Designing a minibinder against Trichinella CDGSH iron-sulfur domain-containing protein 1

The target sequence, from Trichinella CDGSH iron-sulfur domain-containing protein 1: MPTFMDIARDFFIFVVGTCTGYLISKSTELGSKKEQLVNLSIEKESAKIVHSVDIEDIGELKAYCRCWRSKSFPFCDGSHTDHNINTGDNVGPLIVKRSP

The starting binder, a 69-residue miniprotein: DEKIEKAMRIIRERYVSVPGEVNETPVIVYNLLEQGDKEAALKVIISNIKKQSKKTRITLIEIYKILQQ

The site on the target combines strands carrying Leu61, Lys62, Ala63, Ile95 and Lys97, loops carrying Glu60, Cys76 to Gly78 and Pro93, and a helical turn from Ser79 to Asp82. The binder meets it mainly through helix 2, with helix 1 alongside. All structures and effects on binding here are computed, and none has been tested experimentally. Each step modifies the best design so far, the baseline.

With Val16Leu, Glu24Arg and Glu34Arg, the binder is predicted to hold the target far less firmly. Glu24 had hydrogen-bonded to target His80 and Glu34 had formed a salt bridge with target Lys62; now no reliable pose emerges. Reversing both charges is a plausible cause, though Val16, against target Glu60, changes too.

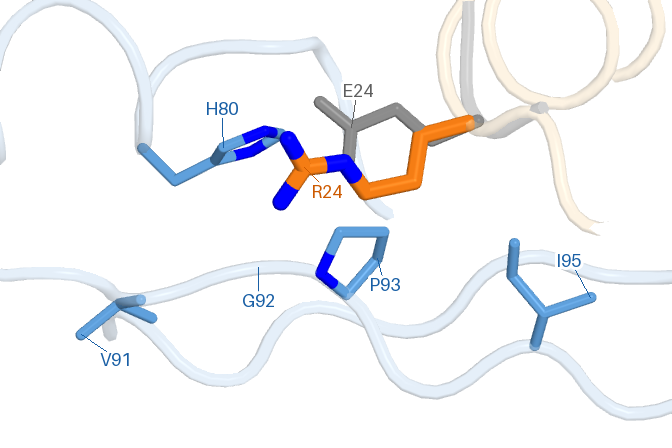
Glu24Arg overlaid on the earlier pose near target His80 and Pro93, with the old side chain gray, the new one orange and target residues blue. Here and below, any dashes link polar atoms that lie close in one sampled model; the discussion ignores those that don't recur across predictions.

Applied to the baseline, Tyr15Phe and Ile28Val favor binding in the model, and both are kept. Position 15 makes no steady contact either way. Val28 retains target Cys76 and Asp77 but gives up Gly78, while binder Val27 gains target Ala63 and Arg12 loses its salt bridge to target Glu60. A shorter side chain may let helix 2 settle against the loop, although neither change is tested alone.

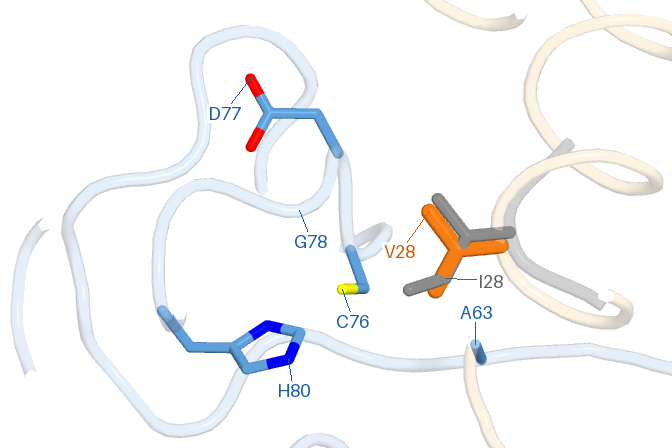
Ile28Val beside target Cys76, Asp77 and Gly78.

The combination Ser17Arg, Val22Leu and Glu24Ala is expected to lower affinity and is dropped. Ala24 still touches target Pro93 but cannot hydrogen-bond to His80. In the preceding binder loop, Leu22 only grazes target Ile95, where valine had packed, and position 17 stays marginal. Either loss could matter.

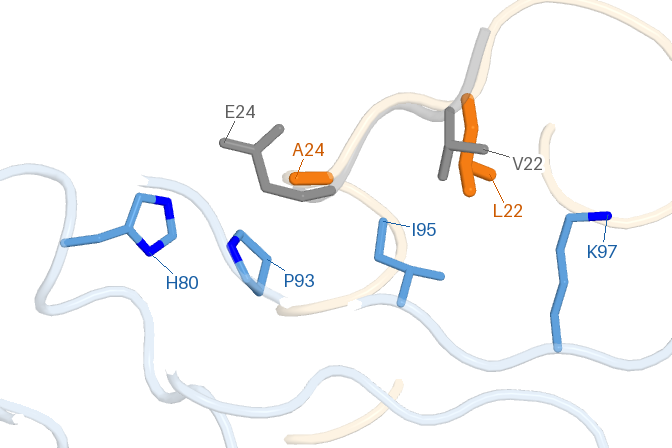
Glu24Ala and Val22Leu with target His80, Pro93 and Ile95.

With Leu32Lys, Glu34Gln and Gln35Ile, the modeled interface is likely worse than the baseline's, and the pose becomes uncertain. The leucine had rested on target Asp77, while Gln35 was peripheral. Neutral Gln34 cannot reproduce the salt bridge to target Lys62, which may contribute.

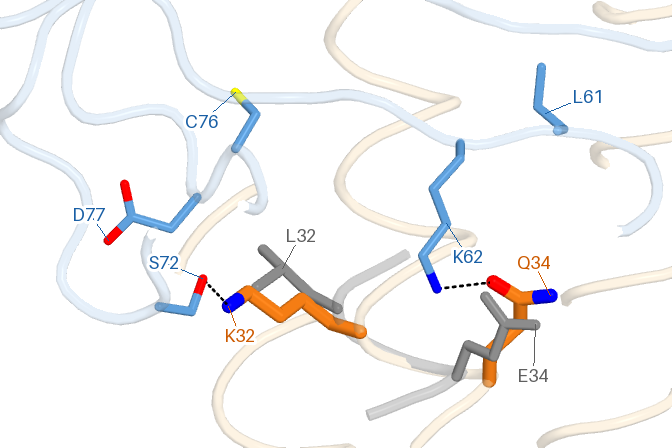
Glu34Gln and Leu32Lys near target Lys62 and Asp77.

Given Val28Lys alone, the binder's predicted hold is much weaker, with no convincing placement. Valine had packed against target Cys76 and Asp77. Despite the nearby acid, this spot appears too confined for a long, charged side chain.

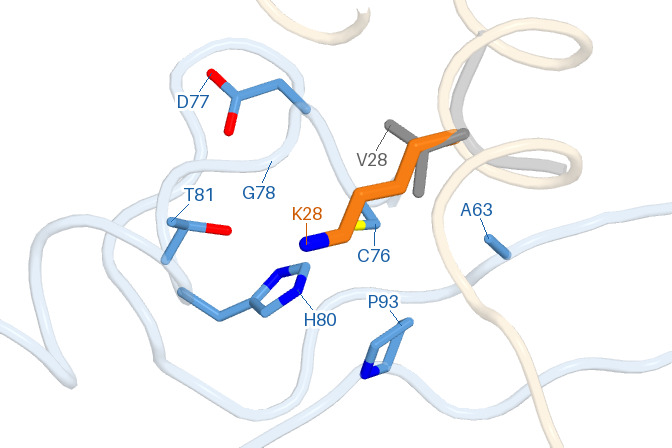
Val28Lys superposed on the earlier pose beside target Cys76 and Asp77.

Together, Asn31Arg, Leu32Gln and Glu34Asp strongly disfavor binding in the calculation, leaving no dependable pose. Asn31 had hydrogen-bonded to the target backbone at Leu61 and Ala63, a close fit that arginine is unlikely to copy. Asp34 may also fall short of target Lys62, and Gln32 replaces the leucine on Asp77, so the blame cannot be assigned.

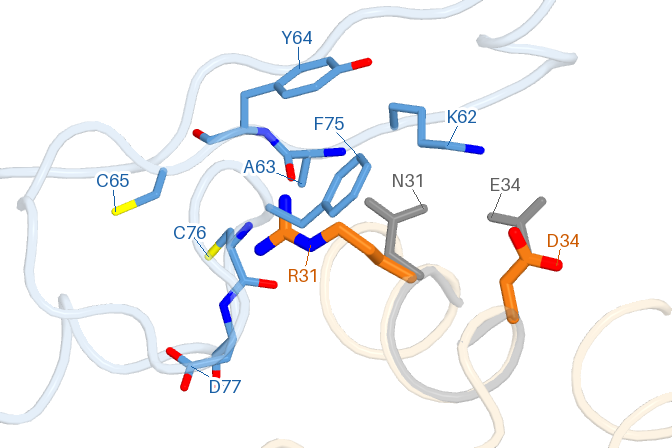
Asn31Arg and Glu34Asp placed on the earlier pose near target Lys62, Ala63 and Asp77.

Glu24Tyr is predicted to reduce affinity. The ring packs against target His80, Pro93 and Ile95, but the hydrogen bond to His80 goes, as does one from binder Asn48 to target Thr81. Extra packing apparently does not repay those polar contacts, and glutamate stays.

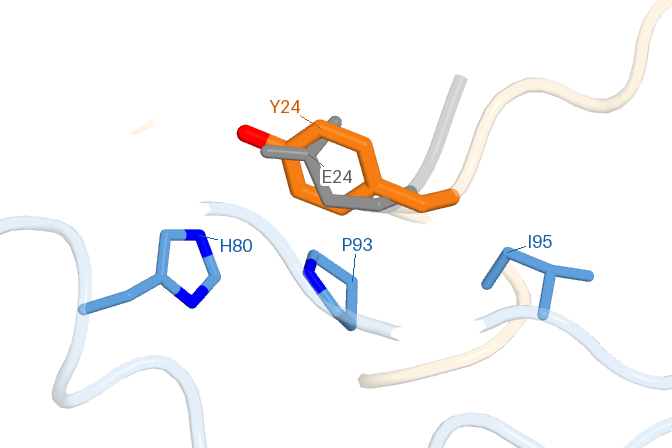
Glu24Tyr with target His80, Pro93 and Ile95.

For Val16Trp, the computed interface is about as good as the baseline's, so valine remains. Tryptophan adds target Glu60 to the existing Leu61 contact, while binder Tyr30 loses Leu61. There seems to be room for bulk here, but one contact is traded for another.

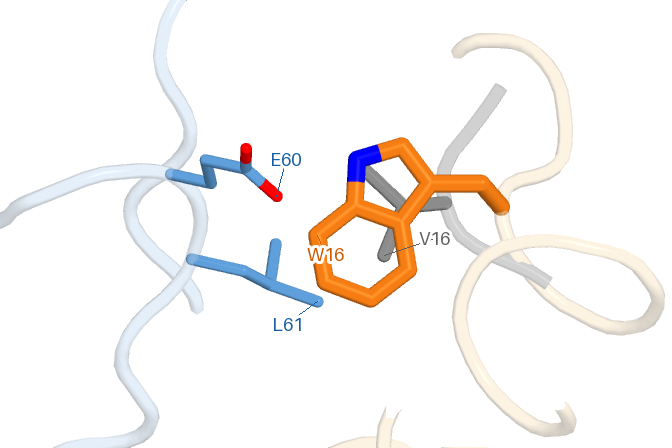
Val16Trp beside target Glu60 and Leu61.

Carrying Val22Ala, Gln35Asp and Asn48His, the binder is expected to grip less firmly. His48 preserves the hydrogen bond to target Thr81, and position 35 remains marginal. Ala22, however, loses target Ile95, and binder Leu32 leaves target Asp77. That lost packing may outweigh a new backbone hydrogen bond from Val16 to target Lys97.

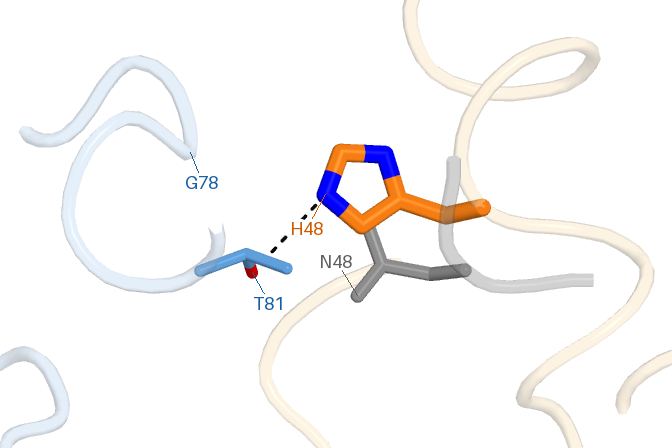
Asn48His near target Gly78 and Thr81.

Val16Tyr, Val27Tyr and Val28Met weigh heavily against predicted binding, and no clear pose survives. Val27 had sat on target Leu61, Ala63 and Ile95, and Val28 on the Cys76 loop. Since position 16 tolerated tryptophan, crowding beneath helix 2 is the likelier explanation.

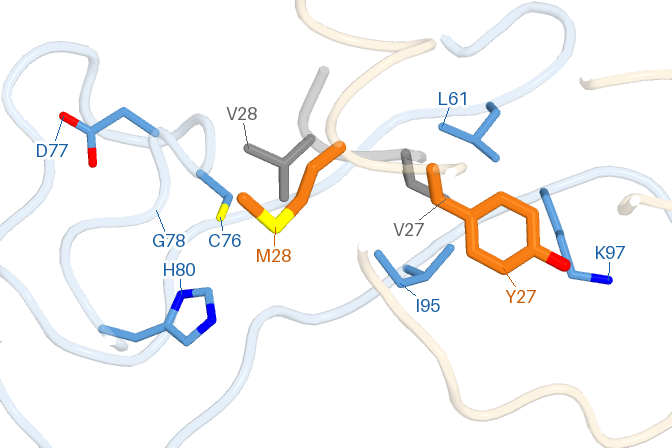
Val27Tyr and Val28Met with target Leu61, Cys76, Asp77 and Ile95.

The pair Arg12Val and Val44Ile comes out as affinity-lowering in the model. Val12 packs against target Glu60, and Ile44 merely brushes Asp77 and Gly78. Meanwhile, binder Asn31 loses its hydrogen bond to the target Leu61 backbone and Asn48 its bond to Thr81, suggesting a small, unhelpful shift in seating.

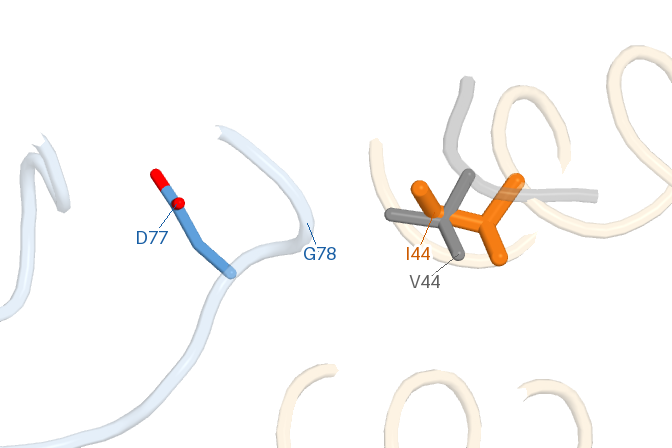
Val44Ile beside target Asp77 and Gly78.

With Val27Ala, the predicted interface improves on the baseline's, and the change carries forward. Alanine keeps target Leu61 and Ile95 but releases Ala63. Binder Asn31 now packs on Ala63 instead of Lys62 and swaps its backbone hydrogen bond from target Leu61 to Cys76, while Val28 loses Asp77. Trimming the side chain probably lets the helix sit more comfortably on the strands.

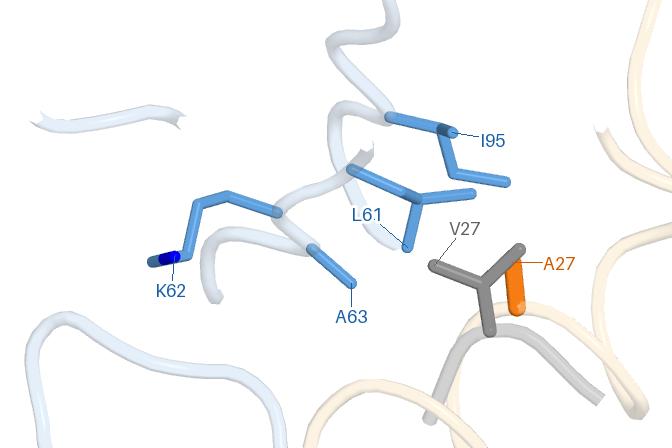
Val27Ala with target Leu61, Ala63 and Ile95.

After Val16Ile, Ser17Lys and Asp37Asn, the binder is predicted to hold more firmly, and all three join the baseline. Ile16 keeps target Leu61, while Lys17 and Asn37 only skim target Glu60 and Ser72, respectively. Hydrogen bonds from position 16 to target Lys97 and from Asn31 to Cys76 actually disappear. The contacts do not explain the gain, though added positive charge may suit the site's acidic residues.

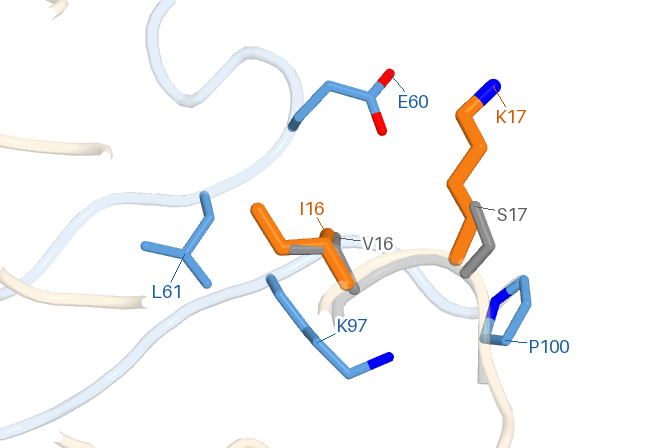
Val16Ile and Ser17Lys near target Glu60, Leu61 and Lys97.

On this baseline, Val28Gly and Leu32Thr sharply disfavor modeled binding. Thr32 still touches target Asp77, but Gly28 loses Cys76, and glycine also tends to destabilize helices. New contacts, including a salt bridge from binder Lys43 to target Asp82, do not compensate. Position 28 seems to need some bulk.

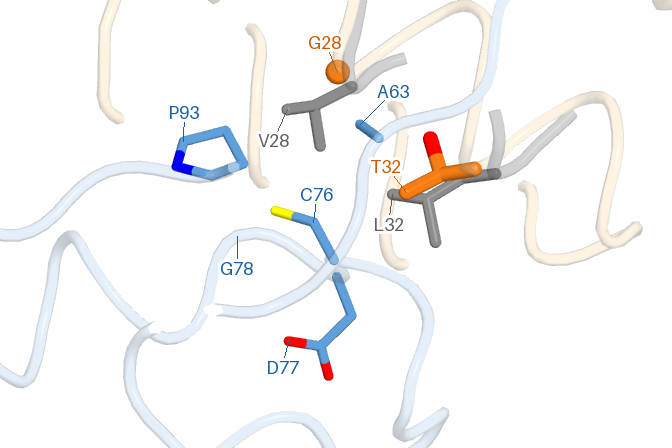
Val28Gly and Leu32Thr by target Cys76 and Asp77.

The variant with Glu24Asn and Val44Ile is computed to have far lower affinity and no settled pose. Asparagine is shorter than glutamate and uncharged, so it may fail to engage target His80. Ile44, at the edge of the Asp77 loop, also appeared in an earlier setback and could share responsibility.

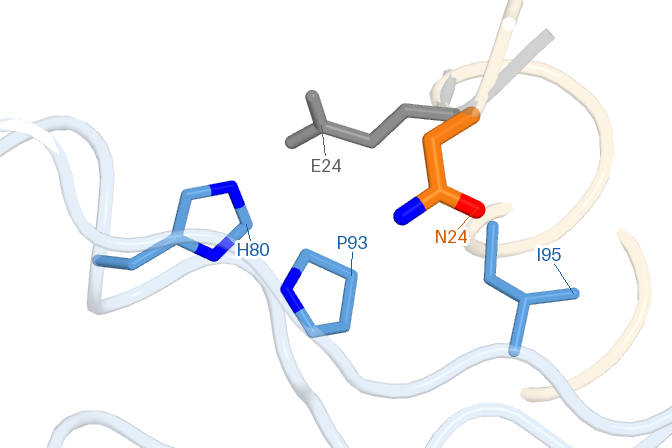
Glu24Asn mapped onto the earlier pose near target His80 and Pro93.

For Val18Trp, Ala27Glu and Glu34Leu, the predicted interface is much worse than the baseline's and cannot be placed reliably. Val18 had been peripheral. Glu27 would push a charge against hydrophobic target Leu61 and Ile95, and Leu34 cannot form the salt bridge with Lys62; either could be costly.

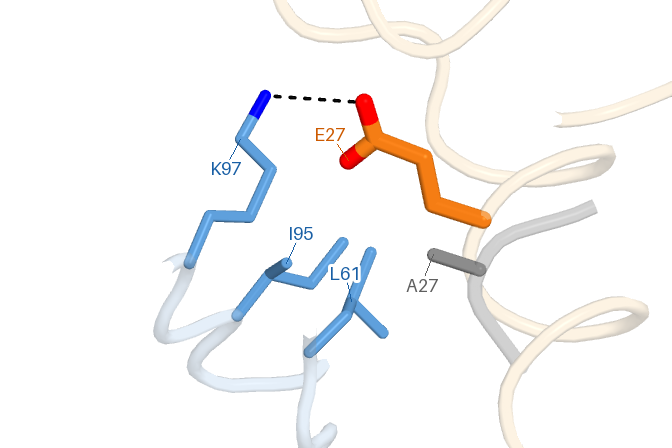
Ala27Glu with target Leu61, Ile95 and Lys97.

With Glu24Gly and Ala27Met, the binder's expected hold is far weaker, again without a trustworthy pose. Glycine removes the side chain that bonded to target His80, and methionine adds bulk over Leu61 and Ile95, where less had helped. Their effects cannot be separated.

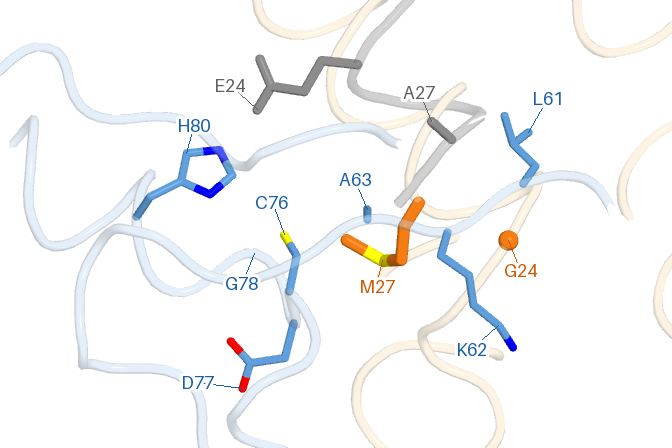
Ala27Met and Glu24Gly near target Leu61, Ala63 and His80.

By itself, Val22Glu disfavors binding in the model. Valine had packed against target Leu61 and Lys97, whereas glutamate makes no lasting contact, even with that lysine nearby. This loop position appears to want compact nonpolar packing more than a complementary charge.

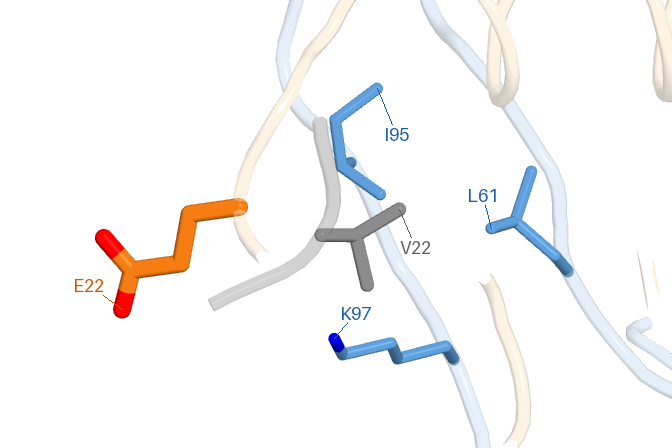
Val22Glu with target Leu61, Ile95 and Lys97.

The set Glu5Arg, Ala40Arg and Ser47Gln is predicted to enhance affinity and is adopted. None of these positions had a steady contact, and Arg5 still has none. On helix 3, however, Arg40 packs against target Asp77 and hydrogen-bonds to its backbone, Gln47 bonds to target Asp82, and Asn48 regains target Thr81. Longer polar side chains seem to extend the interface, though no single change can claim the gain.

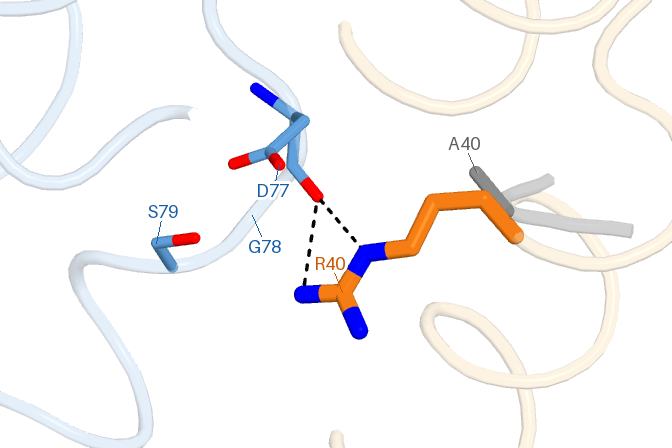
Ala40Arg beside target Asp77, Gly78 and Ser79.

This last baseline is the best design overall, with a confidently modeled interface and far better predicted binding than the start: DEKIRKAMRIIRERFIKVPGEVNETPAVVYNLLEQGNKERALKVIIQNIKKQSKKTRITLIEIYKILQQ

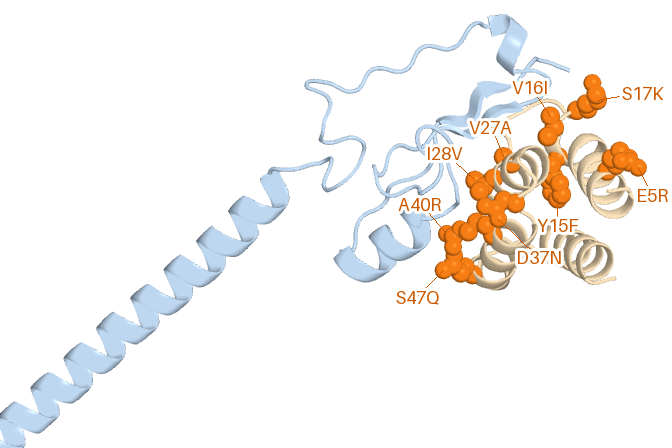
The final complex, with the target pale blue, the binder pale orange and side chains that differ from the start as orange spheres.

The predictions favor a closely seated helix 2 with small nonpolar side chains underneath: alanine at binder position 27 over target Leu61 and Ile95, and valine at 28 against Cys76 and Asp77. Around these, they favor keeping Glu24 for target His80, Asn31 for the Ala63 backbone, Leu32 for Asp77 and Glu34 for Lys62, although the evidence for the last three comes only from combined changes.

On the flanks, the models favor nonpolar packing on target Leu61 from binder Ile16 and Val22, with Lys17 forming a salt bridge to target Glu60 in the final structure. They also favor polar reach from helix 3, with Arg40, Gln47 and Asn48 meeting target Asp77, Asp82 and Thr81. They argue against bulk or charge at 27 and 28, glycine at 28, an acid at 22, and trading the hydrogen bond at 24 for extra packing.